Interviewer: The target is an acyl carrier protein from Campylobacter: MTRAEFTAWLKKLNLDKKGLSAMTGLSYNSINNWNGENKPFPSWIRSWFENYEMAQKYKALKEALGD

The starting binder is an antibody Fv, numbered sequentially along each chain: VH: EVKLQQSGAELVKPGASVKLSCTASGFPIIDYIIHWVKQRPGQGLEWIGRIRPKTGETKYDPKFQGKATITVDMYSNIAYLRLTSLTSEDTAVYYCGRFLIETIRFLWGAGTTVTVSS VL: DIELTQSPSSVPVTLGESVSISCRSSTSLLLDNGITALYWFLQRPGQSPQLLIYYVSDLVSGVSDRFSGSGSGTDFTLRISRVEAGDFGVYYCLQTPTSVNTFGSGTKLEIK

Co-folded model of the target and the binder:
């Protein structure tokens, strides 16, 4: 995970670092410090973004078309 | 097995009204949005509207405001589409549909043909 | 109100060729949660519409990977690789919901 990839994920999901902090329980300062070098992104962050996207899609389909 | 069974073909005169039925089998209609779609002979699909039976909320395409009314009878498990002031433009096949979230597919009825003829 | 304009309205295709179909929206289909609410359907002759792709590029389970979707904002494309006999019919884009659902104008894929 690079800084550019992380930023692209946030934009794709219409999230900011405050939103990510609230959902993960990690401090804003910790999230803001991730740089992909001496402060690497967590190994789980890609999987988290992918699962968040899937959950958002399921909810949106259900609301718009299903129930 | 879940399915939607639609009422039979209608031959009606201009200016009349018609009420089409869509009976849900294998699931309680109250739990699911019911969509209605129109297709004129040789023409494309037009979304008419939908109802959320649990709340009674309906949404209609502006072209169908005042033309179409969607209702549900929870007791009989039937959704209805009422069309008023019929003209030749209303000659079409009308489909009801439900979205199957588990498989990400639509379940459609076989359609009801309405023919408006003088 | 949202309008979805498809182009071309009809395209003759030889079996085994690839084809692209365009859908243009009068307004952005991007939702607040980052989802773009654009779908693709195929209606084969005498059949009900079949959902192929949801949310621009997500393939419905069991739909061939010869189908792919792309685009963003207002411009979207459905691509069909190596067209087969079962691919002929009318393709529709659909948007949901800002205020109402809207089908696109349709693109007929027919044998050349």
């Amino acid at each position: 995970m690079t800084r550019a990839e992380f930023t692209a994920w946030l934009k794709k999901l219409n999230l900011d670092k405050k939103g990510l902090s609230a959902m993960t329980g990690l401090s804003y300062n910790s999230i803001n410090n991730w740089n992909g070098e001496n402060k690497p992104f967590p190994s789980w962050i890609r999987s988290w973004f992918e699962n968040y996207e899937m959950a958002q899609k399921y909810k949106a389909l259900k609301e718009a078309l299903g129930d | 097995e879940v399915k939607l069974q639609q009422s039979g073909a209608e031959l009606v005169k201009p200016g009349a009204s018609v009420k089409l039925s869509c009976t849900a089998s294998g699931f309680p209609i109250i739990d699911y949005i019911i969509h209605w779609v129109k297709q004129r002979p040789g023409q494309g699909l037009e979304w008419i509207g939908r109802i959320r039976p649990k709340t009674g909320e309906t949404k209609y395409d502006p072209k169908f405001q005042g033309k179409a009314t969607i209702t549900v009878d929870m007791y009989s498990n039937i959704a209805y589409l009422r069309l008023t002031s019929l003209t030749s433009e209303d000659t079409a096949v009308y489909y009801c549909g439900r979205f199957l979230i588990e498989t990400i597919r639509f379940l459609w009825g076989a359609g009801t043909t309405v023919t408006v003829s003088s | 109100d949202i309008e979805l304009t498809q182009s071309p309205s009809s395209v003759p295709v030889t079996l085994g060729e690839s084809v692209s179909i365009s859908c243009r929206s009068s307004t952005s289909l991007l939702l607040d949660n980052g989802i773009t609410a654009l779908y693709w359907f195929l209606q084969r002759p005498g059949q009900s519409p079949q959902l192929l792709i949801y949310y621009v590029s997500d393939l419905v389970s069991g739909v061939s990977d010869r189908f792919s979707g792309s685009g963003s904002g207002t411009d979207f494309t459905l691509r069909i690789s190596r067209v087969e006999a079962g691919d002929f019919g009318v393709y529709y884009c659909l948007q949901t919901p800002t205020s109402v659902n809207t089908f696109g104008s349709g693109t007929k894929l027919e044998i050349k």

Where does it sit?

Designer: Mainly along the target's last helix and its tail, G66 and D67. Aromatic and aliphatic residues from both chains surround target L61 and L65, while light D58 pairs with target K57. Every structure and outcome here is computed, and none is measured.

Interviewer: After heavy R52H/F106L with light Y55K, does predicted binding go down?

Designer: Yes, sharply. No reliable pose emerges, so only the old contacts are known. Heavy R52 forms a salt bridge with target E63, heavy F106 rests on target L65, and light Y55 lies against target K57 and L61. A lysine near K57 may be repelled, but no single mutation can be blamed.

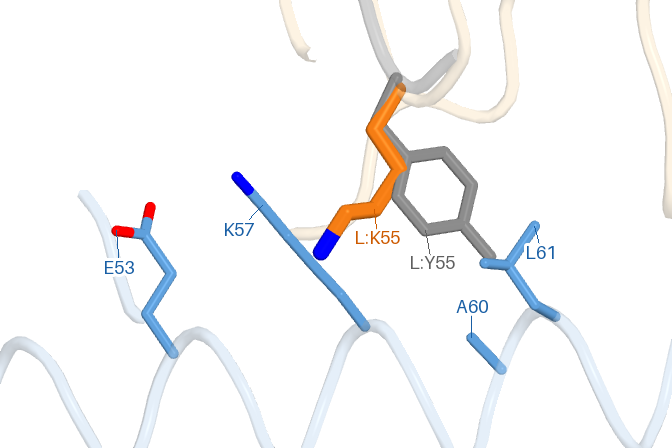
Light Y55K, overlaid on the earlier pose near target E53, K57, A60 and L61, with the old side chain gray, the new one orange and target residues blue. In every panel, a dashed line is a polar contact in that particular model; the text counts only contacts that most of the models share.

Interviewer: Say we engineer heavy I34M/T58I into the binder. Gain, loss or no real change?

Designer: No real change is predicted. Neither position holds a steady contact before or after, which probably explains it, although light I35 slips off target Q56. We keep the starting design.

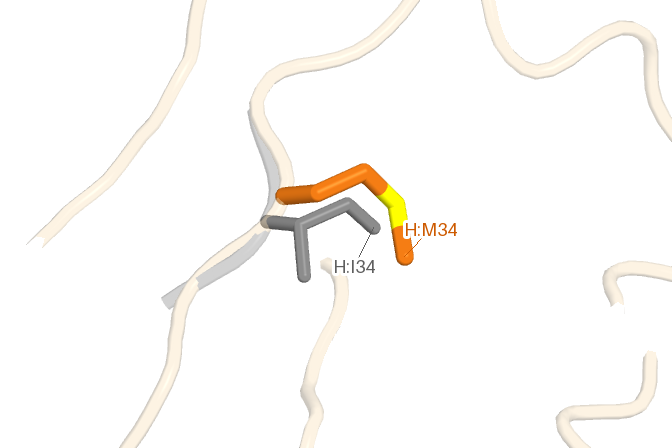
Heavy I34M, with no target residue close enough to draw.

Interviewer: How does heavy Y32N/F106S with light Y55I compare with the best design so far?

Designer: It falls short in predicted affinity. Heavy 32 only grazes the target's tail either way. Serine at heavy 106 gives up the phenylalanine's contact with target L65, and isoleucine at light 55 keeps target K57 but loses L61. Heavy I33 also lets go of target L65. Thinner cover over these leucines plausibly outweighs new contacts with target Q56 and G66.

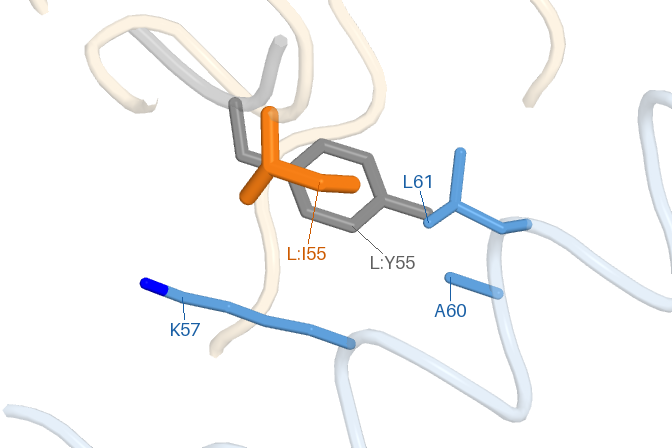
Light Y55I beside target K57, A60 and L61.

Interviewer: How does heavy D31L/I33L with light Y55R change binding?

Designer: It erodes predicted binding severely, leaving no trustworthy pose. Heavy D31 is peripheral, but heavy I33 lies across target L65, G66 and D67, where leucine's different branching may fit badly. Arginine at light 55 would again put positive charge near target K57. These causes cannot be separated.

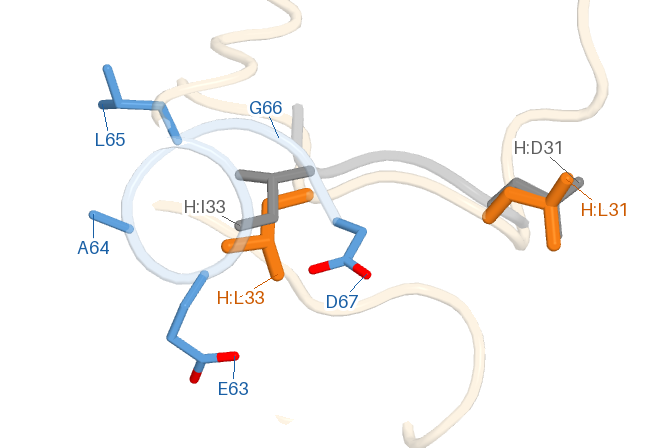
Heavy I33L/D31L, overlaid on the earlier pose near target E63 through D67.

Interviewer: Would heavy Y32K with light L30V make the binder better?

Designer: Probably, yes: predicted binding improves, and both mutations are carried forward. Where the tyrosine merely brushes the tail, heavy K32 lies against target D67 and hydrogen-bonds to its backbone. Heavy R98 and I101 also reach D67, while heavy I33 and R52 each lose a hydrogen bond to the target's backbone. Lysine suits an acidic tail, and light 30 makes no steady contact, but neither mutation is tested alone.

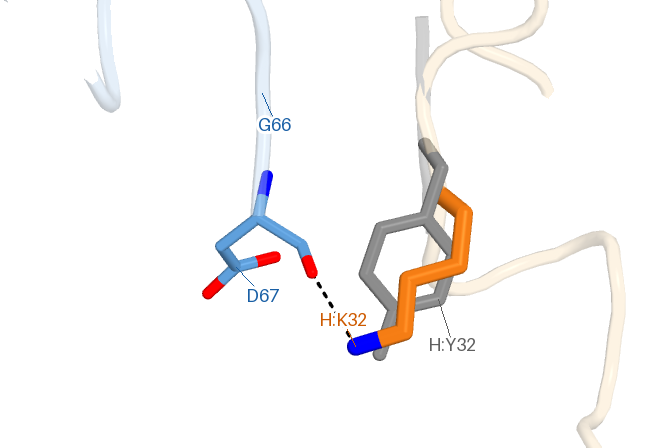
Heavy Y32K beside target G66 and D67.

Interviewer: After heavy I104M, does predicted binding drop?

Designer: Yes, it drops. Both side chains touch target L61, so the contacts alone don't explain it. A stiff, branched isoleucine may fit against that leucine at less cost than a flexible methionine, which has more freedom to lose. The isoleucine stays.

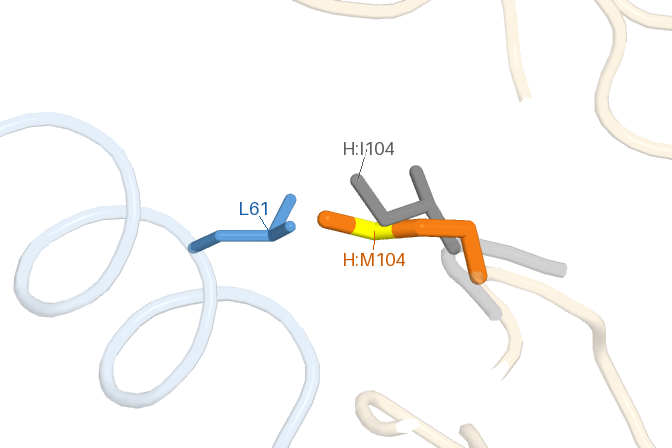
Heavy I104M beside target L61.

Interviewer: Suppose we put in light Y55S. Gain, loss or no real change?

Designer: A predicted gain, so serine joins the best design so far. The tyrosine touches target K57 and L61 and hydrogen-bonds to the backbone of both, whereas serine keeps only a contact with K57. Light Y39 loses target L65, but light D58 now nestles against target K57. I infer that a small, uncharged residue leaves room for that charge pair, which the larger side chains may crowd.

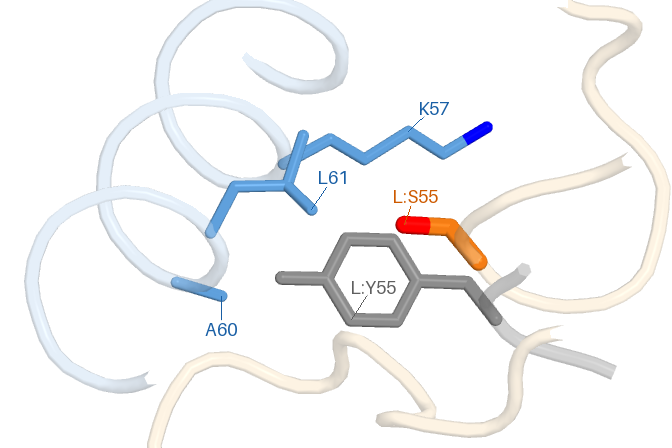
Light Y55S beside target K57, A60 and L61.

Interviewer: How does heavy D31N with light N101Y measure up to the best design so far?

Designer: It falls short in the prediction. Heavy 31 barely reaches target D67 as either residue. At light 101, asparagine only skims target A64 and L65, while tyrosine rests on A64 and hydrogen-bonds to its backbone. That looks helpful, so the contacts don't account for the loss.

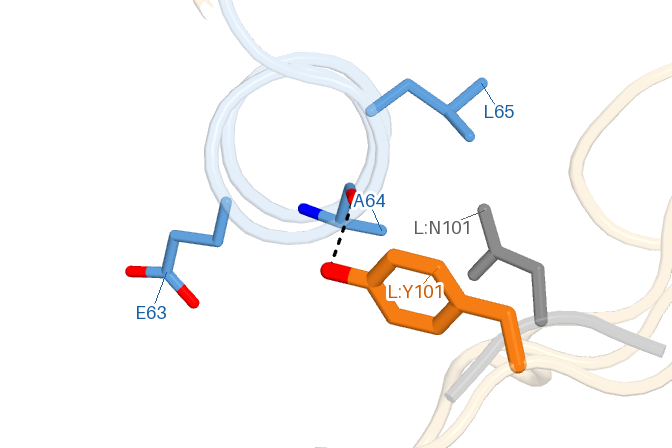
Light N101Y beside target E63, A64 and L65.

Interviewer: Briefly, what does heavy D31N with light S99T/N101Y do?

Designer: It weakens predicted binding. Light Y101 makes the same hydrogen bond and now covers target L65 as well as A64. Heavy N31 stays marginal, and light 99 has no steady contact as serine or threonine. The broader contact fails to rescue the candidate.

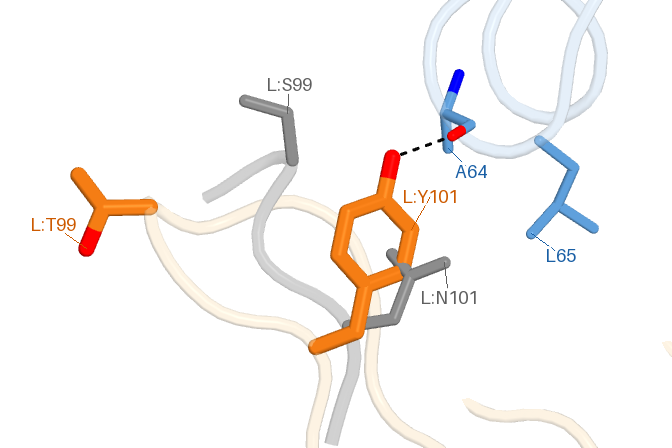
Light N101Y/S99T near target A64 and L65.

Interviewer: Would light L31R/S55Y improve the binder?

Designer: Probably not; its predicted binding is far worse. Arginine at light 31 loses the leucine's faint touch on target N14 and A60. The restored tyrosine regains its old contacts, but light D58 stops packing against target K57, consistent with crowding. Light N33 also loses a hydrogen bond to target Q56, and light T96 leaves target A64. The arginine may share the blame.

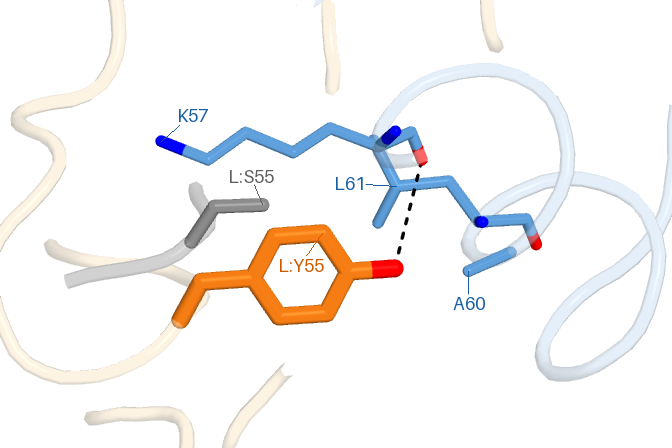
Light S55Y beside target K57, A60 and L61.

Interviewer: With heavy H35I/I101N, is binding expected to go down?

Designer: Yes, a long way. Heavy H35 both touches target L65 and hydrogen-bonds to its backbone; isoleucine's side chain cannot make that bond, and it loses steady contact altogether. Asparagine at heavy 101 leaves target L61, touching K62 and hydrogen-bonding to D67 instead. Both key leucines lose a partner, which probably matters more than the new polar contacts.

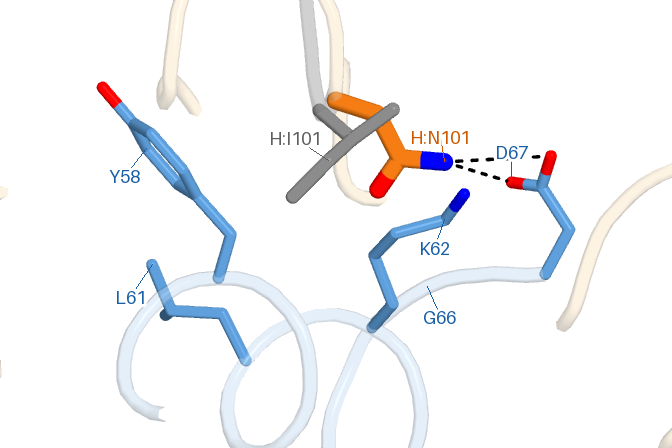
Heavy I101N among target Y58, L61, K62, G66 and D67.

Interviewer: Say we introduce heavy D31N/T58I with light N101Y. Gain, loss or neither?

Designer: A predicted loss. Light Y101 again engages target A64, heavy N31 hardly reaches the target, and heavy 58 stays clear of it. Heavy K32 and R98 both gain salt bridges to target D67, so extra charge pairing at the tail does not guarantee a better candidate.

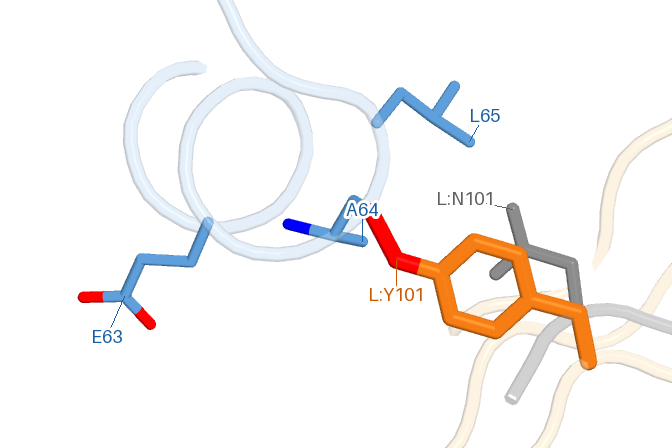
Light N101Y near target E63, A64 and L65.

Interviewer: How does light N101Y alone compare with the best design so far?

Designer: It falls short in modelled affinity, so the tyrosine itself is a liability in this setting. It makes its usual contacts with target A64, but heavy I101 comes off target L61. Acidic heavy E102 also sits close to target D67, perhaps offsetting a new salt bridge from heavy K32. The bulky ring may shift the fit, though the other candidates carrying it don't show that loss at L61.

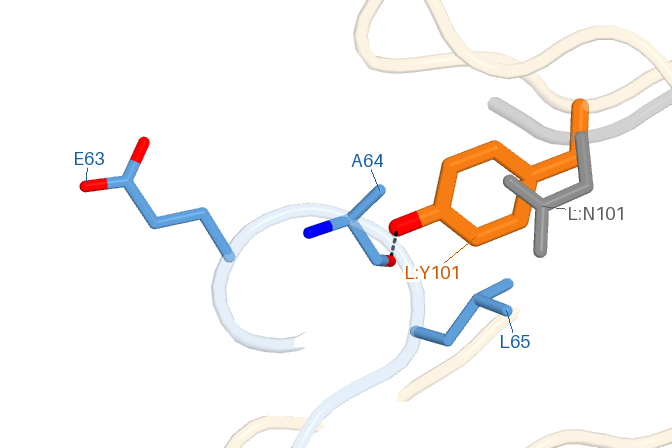
Light N101Y with target E63, A64 and L65.

Interviewer: In short, what does heavy T58I with light S99T/N101Y do to binding?

Designer: The predictions say it erodes binding. Light Y101 trades the asparagine's glancing touch for contact with target A64 and L65, plus the backbone hydrogen bond. The other two positions stay off the target and apparently cannot make up for the tyrosine's cost.

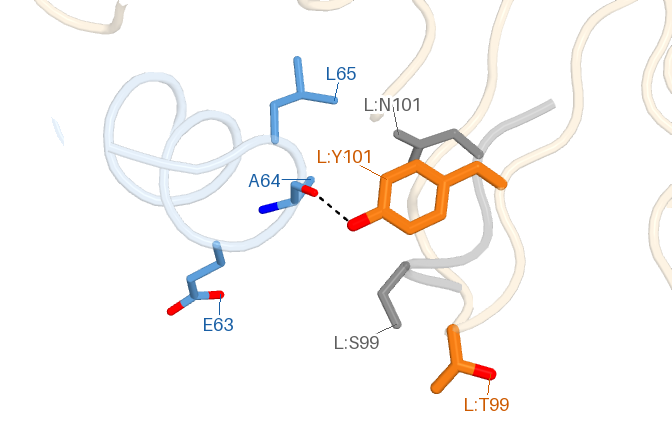
Light N101Y/S99T near target E63, A64 and L65.

Interviewer: Would heavy I104L with light Y39L/D58I be an improvement?

Designer: Probably not; it looks far worse in the prediction. Heavy I104 sits against target Y58 and L61, whereas leucine scarcely reaches L61. Light 39 keeps its contact with target L61 despite losing its ring. Isoleucine at light 58 touches target M54 and K57 but cannot form the aspartate's salt bridge. That lost pair and the looser packing are likely causes, though neither is isolated.

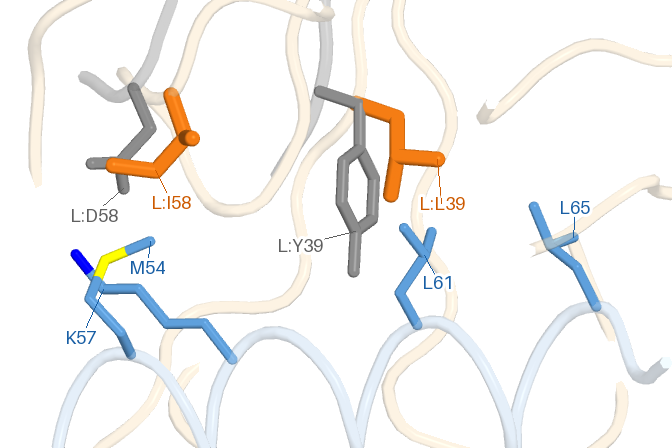
Light D58I/Y39L near target M54, K57, L61 and L65.

Interviewer: After heavy D31N with light P97R/N101Y, does predicted binding go down?

Designer: No, it goes up instead, and all three mutations are carried forward. Heavy N31 remains marginal, light Y101 engages target A64, and light Y39 regains target L65. The same candidate without light P97R loses ground, so that mutation makes the difference in this combination. Yet neither proline nor arginine there has a steady target contact. Removing proline's backbone constraint may let the light chain's third binding loop accommodate the tyrosine.

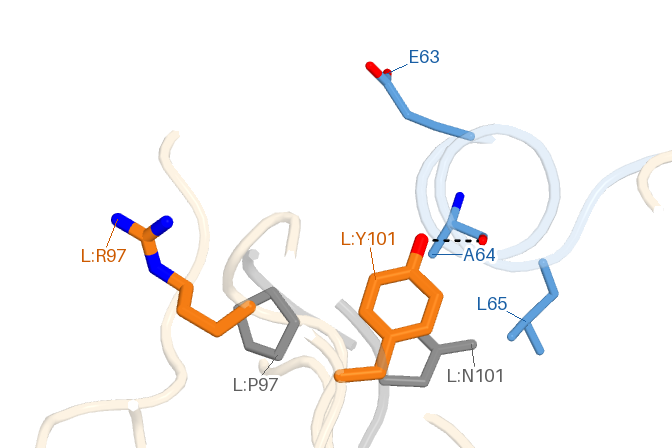
Light N101Y/P97R near target E63, A64 and L65.

Interviewer: Say we engineer heavy N31R/F99Y with light D32S. Gain, loss or no real change?

Designer: A large predicted loss. The mutated positions keep their contacts: heavy 31 grazes target D67, heavy 99 lies on target L61 and L65, and light 32 keeps its backbone hydrogen bond with target N14. But heavy I101 and I104 both lose target L61, and I101 also leaves D67. The tyrosine's added hydroxyl may disturb this nonpolar cluster, although the other mutations could contribute.

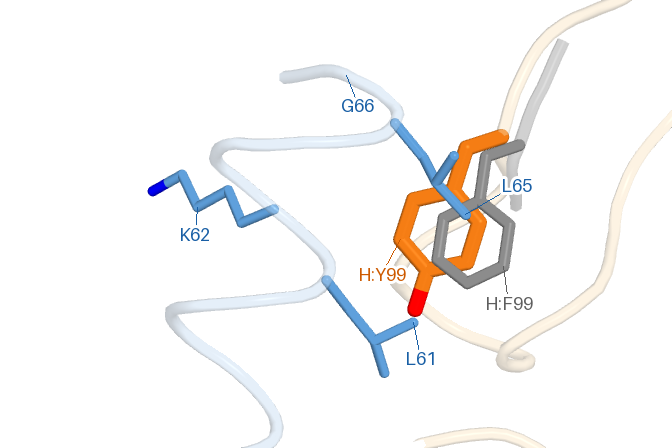
Heavy F99Y among target L61, K62, L65 and G66.

Interviewer: Which design comes out best overall?

Designer: The one with heavy D31N/Y32K and light L30V/Y55S/P97R/N101Y. It is predicted to bind far better than the start, with a confidently modelled interface: VH: EVKLQQSGAELVKPGASVKLSCTASGFPIINKIIHWVKQRPGQGLEWIGRIRPKTGETKYDPKFQGKATITVDMYSNIAYLRLTSLTSEDTAVYYCGRFLIETIRFLWGAGTTVTVSS VL: DIELTQSPSSVPVTLGESVSISCRSSTSLVLDNGITALYWFLQRPGQSPQLLIYSVSDLVSGVSDRFSGSGSGTDFTLRISRVEAGDFGVYYCLQTRTSVYTFGSGTKLEIK

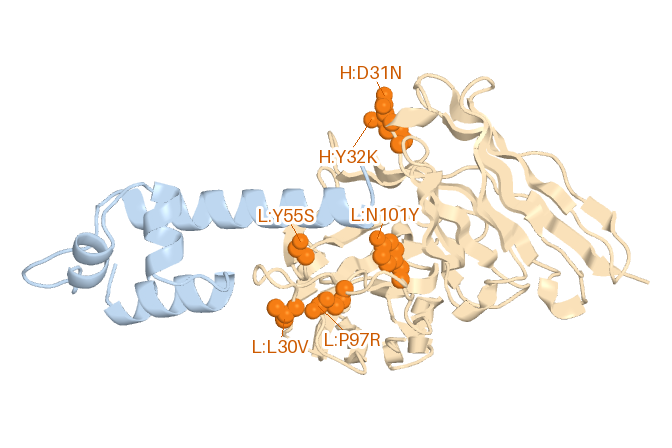
The final complex, with the target pale blue, the binder pale orange and side chains that differ from the start as orange spheres.

Interviewer: So what does this target want from a binder?

Designer: The predictions favor close, largely nonpolar cover for target L61 and L65. That comes from isoleucines at heavy 33, 101 and 104, phenylalanines at heavy 99 and 106, and tyrosines at light 39 and 54, with heavy H35 hydrogen-bonding to the backbone of L65.

Around that core, they favor aspartate at light 58 for target K57, a small serine at light 55, and lysine at heavy 32 for target D67, though the lysine is only tested alongside light L30V. Light D32 and N33 add hydrogen bonds to target N14 and Q56. Tyrosine at light 101, against target A64, is favored only in the combination that includes light P97R.

They argue against bulk or positive charge at light 55, polar replacements around the two target leucines, and even conservative swaps at heavy 104. An added contact is not enough by itself, so judge each mutation by what happens to the packing around it.